Mutating an antibody Fv against the biotin carboxyl carrier protein of Pseudomonas aeruginosa

The starting design is an antibody Fv that sits across strands and loops of its target, using CDR-H2, CDR-H3 and CDR-L3. The target is the biotinyl-binding domain of the biotin carboxyl carrier protein of Pseudomonas aeruginosa acetyl-CoA carboxylase. All structures and binding changes here are computational predictions, not observations.

Target sequence: GNVVRSPMVGTFYRAASPTSANFVEVGQSVKKGDILCIVEAMKMMNHIEAEVSGTIESILVENGQPVEFDQPLFTIV

Starting design: VH: QVQLVQSGAEVKKPGSSVKVSCKASGGSFITYAIHWVRQAPGQGLEWIGRIWPLDDITNYNQKFKGRATITADKSTSTAYMELSSLRSEDTAVYYCARRDYTSPSQFEYWGQGTLVTVSS VL: QIQLTQSPSSLSASVGDRVTITCSASSSIDAVYWYQQKPGKAPKAWIYYTSNLQSGVPSRFSGSGSGTDYTLTISSLQPEDFATYYCQQVYSLPRTFGGGTKVEIK

Predicted starting complex, target first:
């Protein structure tokens, strides 16, 4: 499987806004390049993309929580 | 709710190794990193390194690279830090710490500390 | 690595005084985390991501700052605030702590 890690320190968001649908859910199929989440750092929204195609196995962080550099965010199988 | 319990104090001779354990209960063991920090008597806090139990990825403070080894055992929810080639300046209290953003009481928990004394 | 310089290294103040502790980073970071440590005890998480008080921390504590300059303020010092306070950055590895500020009651 593939582990998607945060490229930066920031805040993890599951959706583009508080009222938007989450980018992905557990069990959802994704393709390389699909947006999985946002990590907001220093007022900049950074889209985190899938690097492989597959199925979202787990989402390891809750919406709105801080994340560290290299922290696991998702697993894709 | 989250609790980190460390192994007991150790007295070691220079040149030997020590392995300190940190057993986690409450929260998810694999989701968040376990960090190791030490504090020499009367001194400040120094980060040694961390491990992500999900896939055993580690990062070390360069000061300790080559001497420190951090591991995790998912089956027992226990992390370990081994420090080799001990010197008198390695005398310190060694702490493990973990963030758990799902915990209602604190976002970061620390073990009670393990005193390691290195004396000739 | 990013060095954090805390100032002062120690201070003595009266109950009721406003106390300010500074934490200066050698290069720009996103936030600091503050810890309170009492003698013989492990550090306690106190303020996270610069300005957010951990549950149970009295409202007389506050944190602020950005870039390289951060502060922890106690608006009205109380006897139970005797402790050493450490700032920490996690923006860049290795994680680093400031040297600590020991707060004593006059």
């Amino acid at each position: 499987g593939n582990v998607v890690r945060s490229p930066m320190v920031g805040t993890f968001y599951r959706a583009a806004s508080p009222t938007s649908a989450n980018f992905v859910e557990v069990g959802q199929s994704v393709k390389k390049g699909d947006i999985l989440c946002i990590v907001e750092a220093m007022k900049m929204m950074n889209h985190i993309e899938a690097e492989v195609s597959g199925t979202i196995e787990s989402i390891l962080v809750e919406n709105g929580q801080p994340v560290e550099f290299d922290q696991p965010l998702f697993t894709i199988v | 709710q989250v609790q980190l319990v460390q192994s007991g104090a150790e007295v070691k001779k220079p040149g030997s190794s020590v392995k300190v354990s940190c057993k986690a209960s409450g929260g998810s063991f694999i989701t968040y990193a376990i960090h190791w920090v030490r504090q020499a008597p009367g001194q400040g806090l120094e980060w040694i390194g961390r491990i992500w139990p999900l896939d055993d990825i580690t990062n070390y403070n360069q000061k300790f690279k080559g001497r420190a080894t951090i591991t995790a055992d998912k089956s027992t929810s226990t992390a370990y830090m081994e420090l080799s080639s001990l010197r008198s300046e390695d005398t310190a209290v060694y702490y493990c710490a973990r963030r758990d953003y799902t915990s209602p009481s604190q976002f970061e928990y620390w073990g009670q500390g393990t005193l390691v004394t290195v004396s000739s | 690595q990013i060095q954090l310089t805390q100032s002062p290294s120690s201070l003595s103040a009266s109950v009721g005084d406003r106390v300010t502790i500074t934490c200066s980073a050698s290069s720009s970071i996103d936030a600091v985390y503050w810890y309170q440590q009492k003698p013989g005890k492990a550090p306690k998480a106190w303020i996270y991501y610069t300005s957010n008080l951990q549950s149970g921390v009295p409202s007389r504590f506050s944190g602020s700052g950005s870039g390289t300059d951060y502060t922890l303020t106690i608006s009205s010092l109380q006897p139970e605030d005797f402790a050493t306070y450490y700032c920490q950055q996690v923006y860049s590895l290795p994680r680093t702590f400031g040297g600590g500020t020991k707060v004593e009651i006059k």

Numbering is sequential along each chain, and antibody residues are labelled VH or VL. In CDR-H2, VH Trp52 lies against target Asp70, Gln71 and Pro72, and VH Leu54 against Val3 and Pro72. Target Arg5 forms a salt bridge with VH Asp55 and touches VH Ile57. Target Glu68 pairs with VL Arg95 and with VH Arg50, which also hydrogen bonds to the backbone of target Phe69. In CDR-H3, VH Tyr101 meets target Pro66 and VH Thr102 meets target Glu62. VL Tyr91 rests on target Val9 and Met42.

Mutating VH serine 105 to leucine is predicted to stabilize the complex. The serine, in CDR-H3, has no lasting contact with the target, whereas leucine lies along target Pro66, Val67 and Glu68. VH Arg99 also gains hydrogen bonds to target Gln71 and the Pro66 backbone. The likely benefit is nonpolar surface buried where serine is too small and polar to contribute. This mutant becomes the running best.

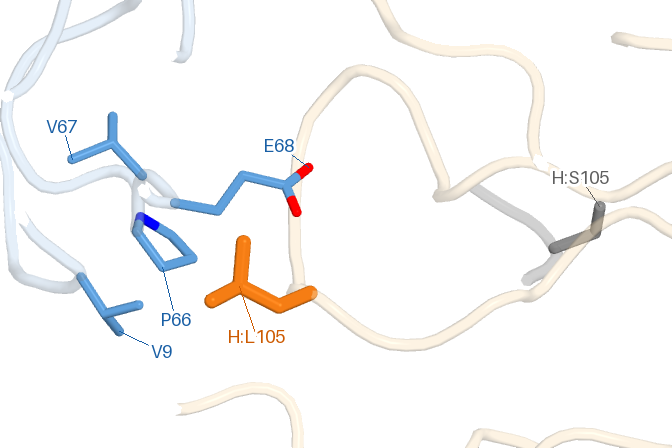
VH serine 105 to leucine, with the old binder laid onto the new pose, the old side chain gray, the new one orange, and target Val9, Pro66, Val67 and Glu68 blue. Throughout, dashed lines are the polar contacts of just the one model drawn; some don't hold up in repeat predictions, and the text doesn't count them.

With VH leucine 105 to proline, the modelled interaction gets weaker. Proline still touches target Pro66 and Glu68 but misses Val67, and a new contact between VH Pro104 and target Pro66 does not compensate. Its compact ring reaches less far, and consecutive prolines may also constrain the loop.

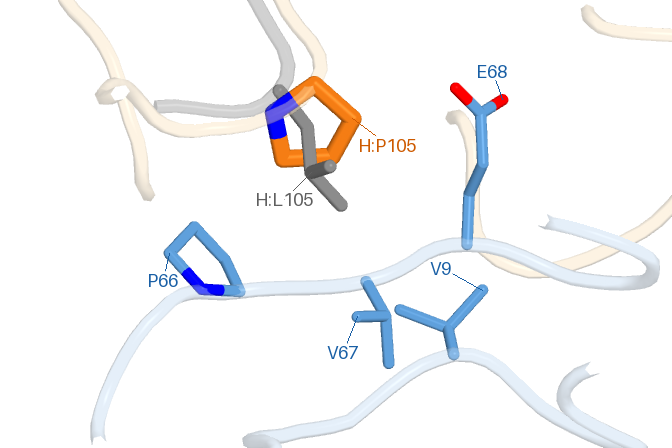
VH leucine 105 to proline beside target Val9, Pro66, Val67 and Glu68.

Combining VH leucine 105 to tyrosine with VL tyrosine 91 to phenylalanine has a strongly negative predicted effect. In the running best, the leucine covers target Pro66 through Glu68 and VL Tyr91 touches target Met42. The mutant cannot be placed reliably, so its contacts offer no explanation. Crowding by the larger VH ring or loss of the VL hydroxyl could contribute, but neither is isolated.

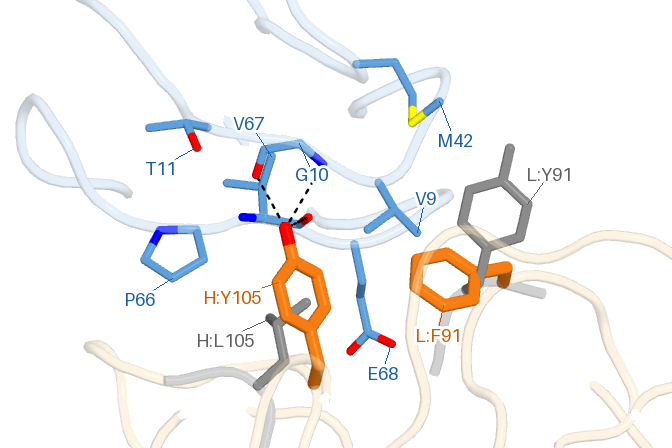
VH leucine 105 to tyrosine and VL tyrosine 91 to phenylalanine, with target residues including Val9, Met42, Pro66 and Glu68.

VH tryptophan 52 to leucine is predicted to destabilize the complex greatly. In the running best, the indole spans target Glu68, Asp70, Gln71 and Pro72. There is no trustworthy pose for the mutant, though a smaller, branched side chain would plausibly struggle to cover that stretch.

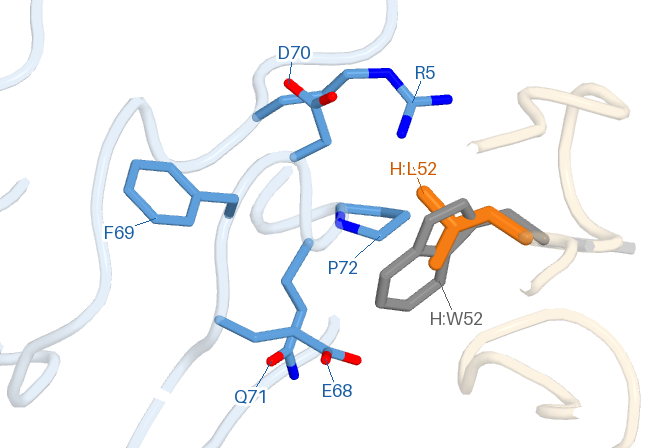
VH tryptophan 52 to leucine, with target Arg5 and Glu68 through Pro72.

For VH leucine 54 to valine, the predicted effect is negative. Leucine reaches both Val3 and Pro72 on the target, while valine keeps only Pro72. VH Asp55 now touches target Val3, but VH Trp52 loses target Asp70. Both side chains are hydrophobic, so the difference is probably reach.

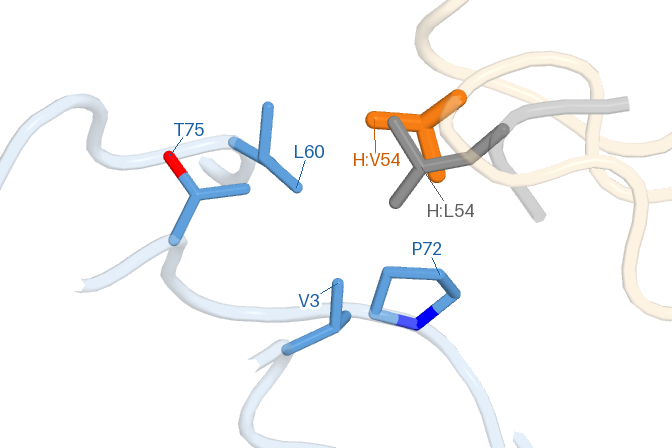
VH leucine 54 to valine near target Val3, Leu60, Pro72 and Thr75.

Changing VH arginine 99 to glycine leaves the modelled interaction about the same. The hydrogen bonds to target Gln71 and the Pro66 backbone disappear, and glycine makes no stable contact. Elsewhere, VH Asn59 bonds to target Asp70, VH Asp55 touches target Val3, and VH Pro104 meets target Gln65. Either these compensate or the arginine's bonds are worth little. The running best keeps arginine.

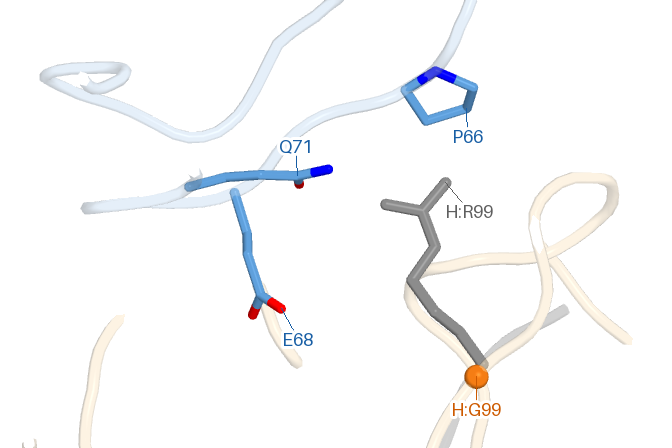
VH arginine 99 to glycine, with target Pro66, Glu68 and Gln71.

Together, VH isoleucine 57 to tyrosine and VH leucine 105 to glycine are predicted to destabilize the complex. The tyrosine keeps isoleucine's contact with target Arg5 and adds Asp70. The glycine gives up target Pro66 and Val67 and only grazes Glu68. VH Arg50 also switches its salt bridge from target Glu68 to Asp70, and VL Tyr91 leaves target Met42. Lost leucine packing is a plausible cause, but this mutant alone cannot separate the mutations.

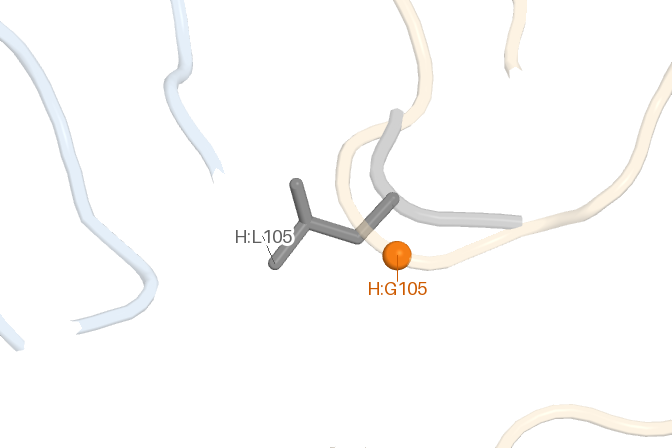
VH leucine 105 to glycine, with the old binder laid onto the new pose and no target residue near enough to draw.

VH tyrosine 101 to arginine has an essentially neutral predicted effect. In the running best this tyrosine only brushes target Glu62 and Gln65, while arginine forms a salt bridge with Glu62. However, VH Arg99 loses its bond to target Gln71. The trade may be even, especially since charged groups give up hydration to pair. The mutation is not kept.

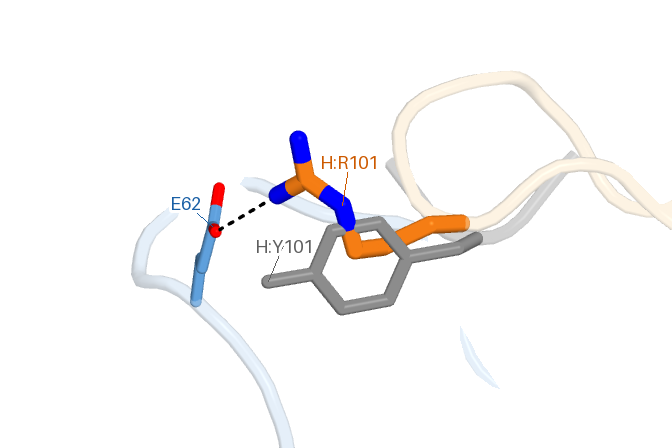
VH tyrosine 101 to arginine beside target Glu62.

On mutating VH tryptophan 52 to tyrosine, the modelled interaction weakens. Tyrosine still contacts target Glu68, Asp70, Gln71 and Pro72 and adds a hydrogen bond to Glu68, while VH Asn59 gains one to target Asp70. These contacts do not explain the decline. The broader indole may simply cover the same residues more fully.

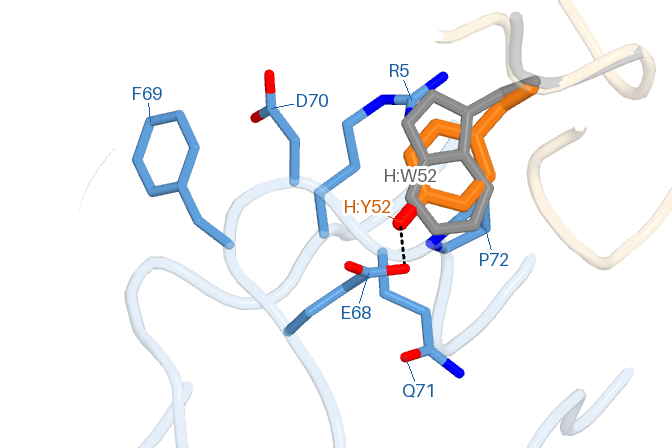
VH tryptophan 52 to tyrosine, with target Arg5 and Glu68 through Pro72.

The predicted effect of VH arginine 99 to phenylalanine is negative. A phenyl ring cannot make arginine's hydrogen bonds to target Pro66 and Gln71, but glycine loses those without penalty. A rigid, bulky ring fitting poorly is therefore the better guess, although the mutant's pose is too uncertain to check it.

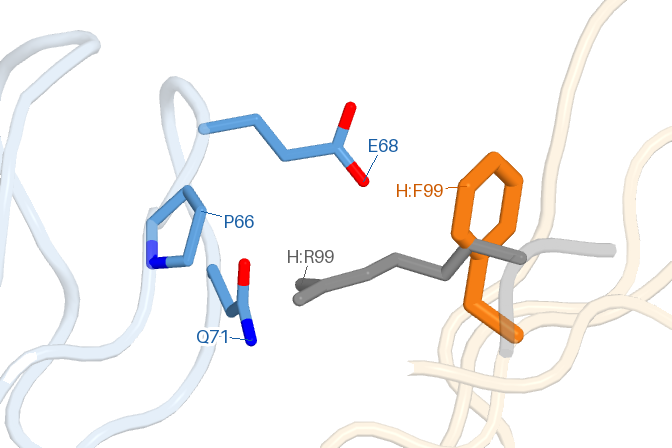
VH arginine 99 to phenylalanine, with target Pro66, Glu68 and Gln71.

VH tryptophan 52 to asparagine makes the modelled interaction much weaker. No dependable pose emerges, so the new contacts are unknown. A small polar amide presumably cannot replace the wide ring face that lies over target Glu68 and Asp70 through Pro72.

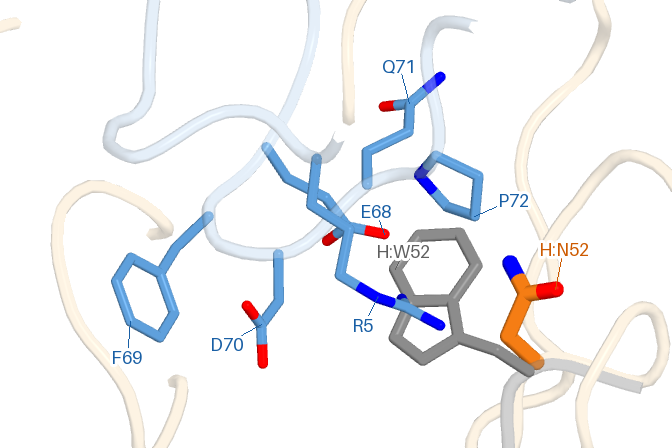
VH tryptophan 52 to asparagine, with target Arg5 and Glu68 through Pro72.

Pairing VH leucine 105 to arginine with VL tyrosine 91 to methionine leaves predicted stability roughly unchanged. The new arginine holds none of leucine's contacts, and the methionine touches target Val9 instead of Met42. VH Arg99 loses its hydrogen bonds to the target, while VH Tyr101 settles against target Gln65 and Pro66 and the VH Ser103 backbone bonds to target Glu62. This rearrangement may offset the missing leucine. Neither mutation is carried forward.

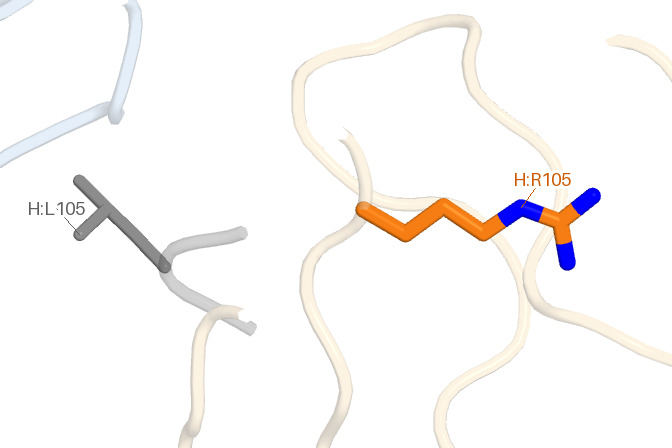
VH leucine 105 to arginine, with the old binder laid onto the new pose and no target residue within drawing range.

With VH arginine 99 to threonine, the predicted effect is again about neutral. Threonine does not engage the target, so the bonds to Pro66 and Gln71 go, while VH Asn59 bonds to target Asp70 and VH Pro104 leans on target Gln65 and Pro66. As with glycine, a small residue appears to be tolerated. The running best is unchanged.

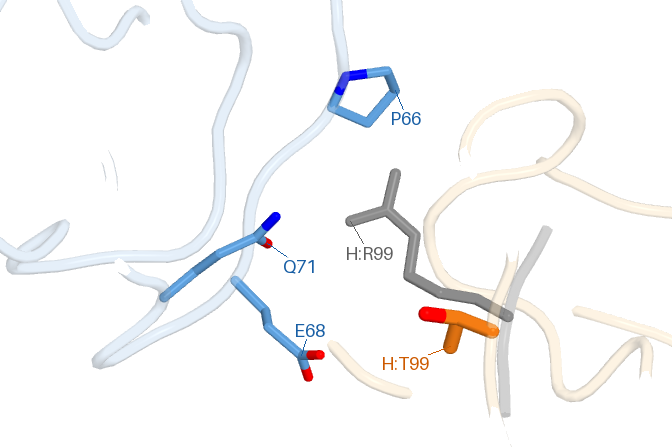
VH arginine 99 to threonine, with target Pro66, Glu68 and Gln71.

On its own, VH isoleucine 57 to tyrosine is predicted to stabilize the complex greatly. Where isoleucine touches only target Arg5, tyrosine lies against Arg5 and Asp70 and hydrogen bonds to Asp70, as VH Asn59 now does too. A ring tipped with a hydroxyl seems well suited to lying beside an arginine while donating to a carboxylate. The result also points to glycine at VH 105 as the liability in the earlier pairing. The running best now carries VH Tyr57 and VH Leu105.

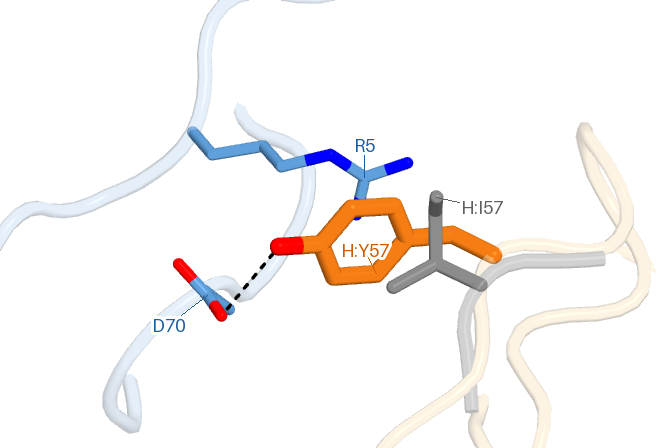
VH isoleucine 57 to tyrosine beside target Arg5 and Asp70.

VH threonine 102 to tyrosine has a slightly negative predicted effect. The threonine only skims target Gln65 in the running best, and tyrosine makes similarly faint contact with Glu62 and Gln65. Neighbouring VH Tyr101 gains packing and a hydrogen bond with target Glu62, so the contacts give no clear reason for the small decline.

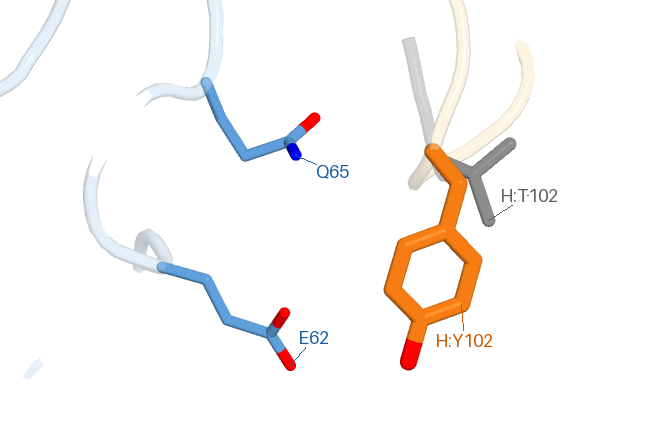
VH threonine 102 to tyrosine near target Glu62 and Gln65.

Mutating VH tyrosine 57 to glutamate weakens the modelled interaction. Glutamate still touches target Arg5, but it brings a negative charge close to Asp70, and the bonds to Asp70 from this position and VH Asn59 are lost. Repulsion and lost bonding probably outweigh the new contacts of VH Tyr101 with target Leu60 and Val61.

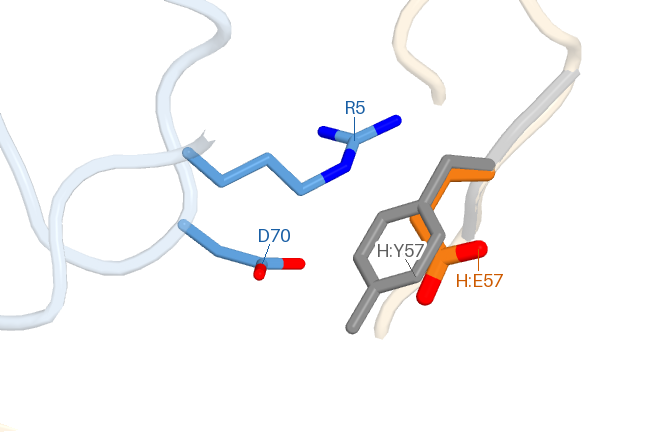
VH tyrosine 57 to glutamate beside target Arg5 and Asp70.

For VH tryptophan 52 to methionine, the predicted effect is strongly negative. Methionine reaches target Asp70, Gln71 and Pro72 but not Glu68, and VH Asn59 loses its bond to target Asp70. Gains elsewhere, including VH Tyr32 against target Gln71, do not make up for it. A flexible hydrophobic chain appears to be a poor substitute for a broad, flat ring.

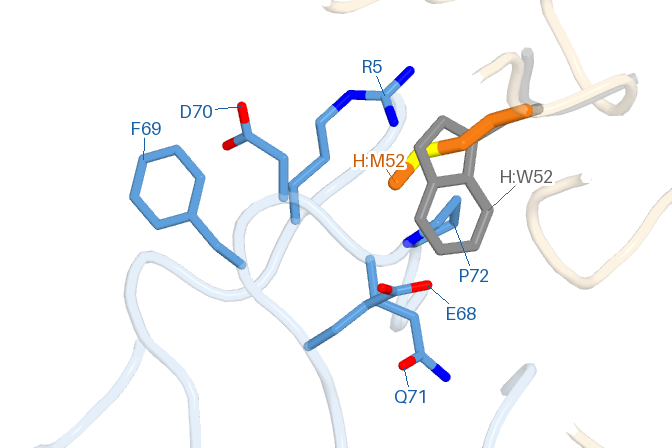
VH tryptophan 52 to methionine, with target Arg5 and Glu68 through Pro72.

When VH threonine 102 to tyrosine comes with VH proline 104 to glycine, the modelled interaction gets stronger. In place of threonine's faint touch on target Gln65, the tyrosine rests against Glu62 and hydrogen bonds to it, and VH Tyr101 also closes on that glutamate. The glycine, like the proline, only grazes target Pro66. Since the tyrosine alone is slightly unfavorable, glycine may free the loop to position the ring, though it is never tested by itself. Both mutations join the running best.

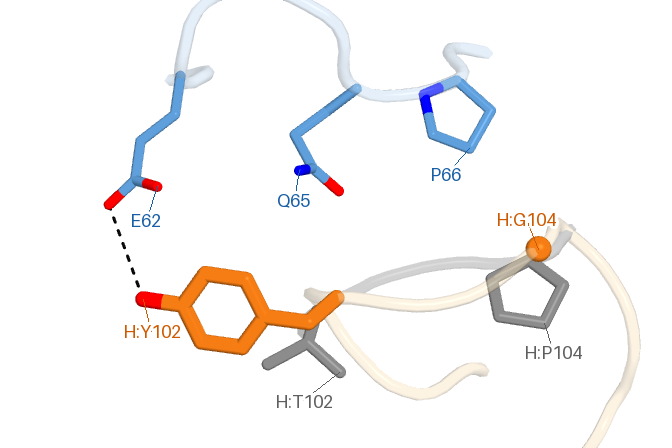
VH threonine 102 to tyrosine and VH proline 104 to glycine, with target Glu62, Gln65 and Pro66.

VH tyrosine 57 to aspartate is predicted to destabilize the complex severely. Aspartate gains a salt bridge with target Arg5, but replaces tyrosine's packing and hydrogen bond at Asp70 with a nearby like charge. VH Asn59 lets go of target Asp70, and VH Arg50 leaves target Glu68 and the Phe69 backbone to pair with Asp70 instead. As with glutamate, an acid that complements Arg5 seems to conflict with the neighbouring carboxylate.

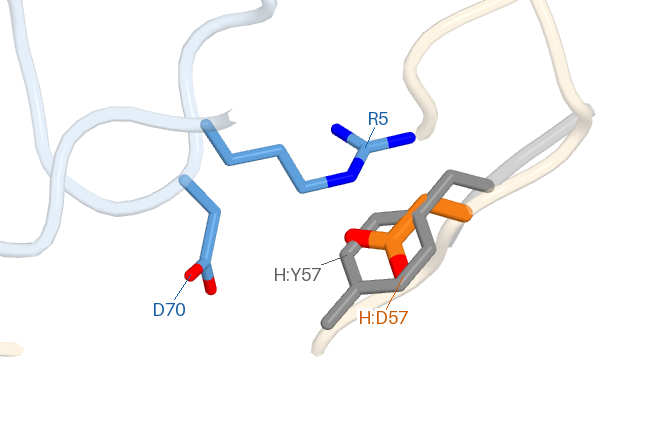
VH tyrosine 57 to aspartate beside target Arg5 and Asp70.

The best design overall carries VH isoleucine 57 to tyrosine, threonine 102 to tyrosine, proline 104 to glycine and serine 105 to leucine, with VL unchanged. Its modelled interaction is far stronger than the starting design's, and its interface is predicted with confidence.

Final design: VH: QVQLVQSGAEVKKPGSSVKVSCKASGGSFITYAIHWVRQAPGQGLEWIGRIWPLDDYTNYNQKFKGRATITADKSTSTAYMELSSLRSEDTAVYYCARRDYYSGLQFEYWGQGTLVTVSS VL: QIQLTQSPSSLSASVGDRVTITCSASSSIDAVYWYQQKPGKAPKAWIYYTSNLQSGVPSRFSGSGSGTDYTLTISSLQPEDFATYYCQQVYSLPRTFGGGTKVEIK

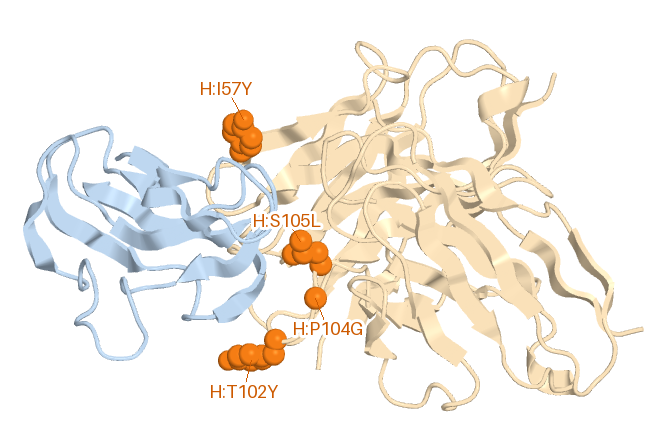
The whole final complex, with the target pale blue, the binder pale orange and the side chains that differ from the start as orange spheres.

Against this target, the predictions favor broad side chains over the loop from Glu68 to Pro72. VH 52 wants tryptophan: tyrosine costs less than leucine, methionine or asparagine, but all are unfavorable. VH 57 does best with tyrosine, which covers target Arg5 and bonds to Asp70, and VH 54 prefers leucine's reach to valine's. Around them, the best design retains the salt bridges from VH Arg50 and VL Arg95 to target Glu68 and from VH Asp55 to target Arg5, along with VL contacts at target Met42 and Phe69, though none of these is tested in isolation.

In CDR-H3, the predictions favor leucine at VH 105 along target Pro66 through Glu68, and tyrosine at VH 102 against target Glu62 when glycine at VH 104 accompanies it. VH 99 accepts arginine, glycine or threonine, and a salt bridge from VH 101 brings no net gain. They argue against acids at VH 57, phenylalanine at VH 99, and proline or glycine at VH 105, and against giving up a well-fitted aromatic ring for an extra hydrogen bond or salt bridge.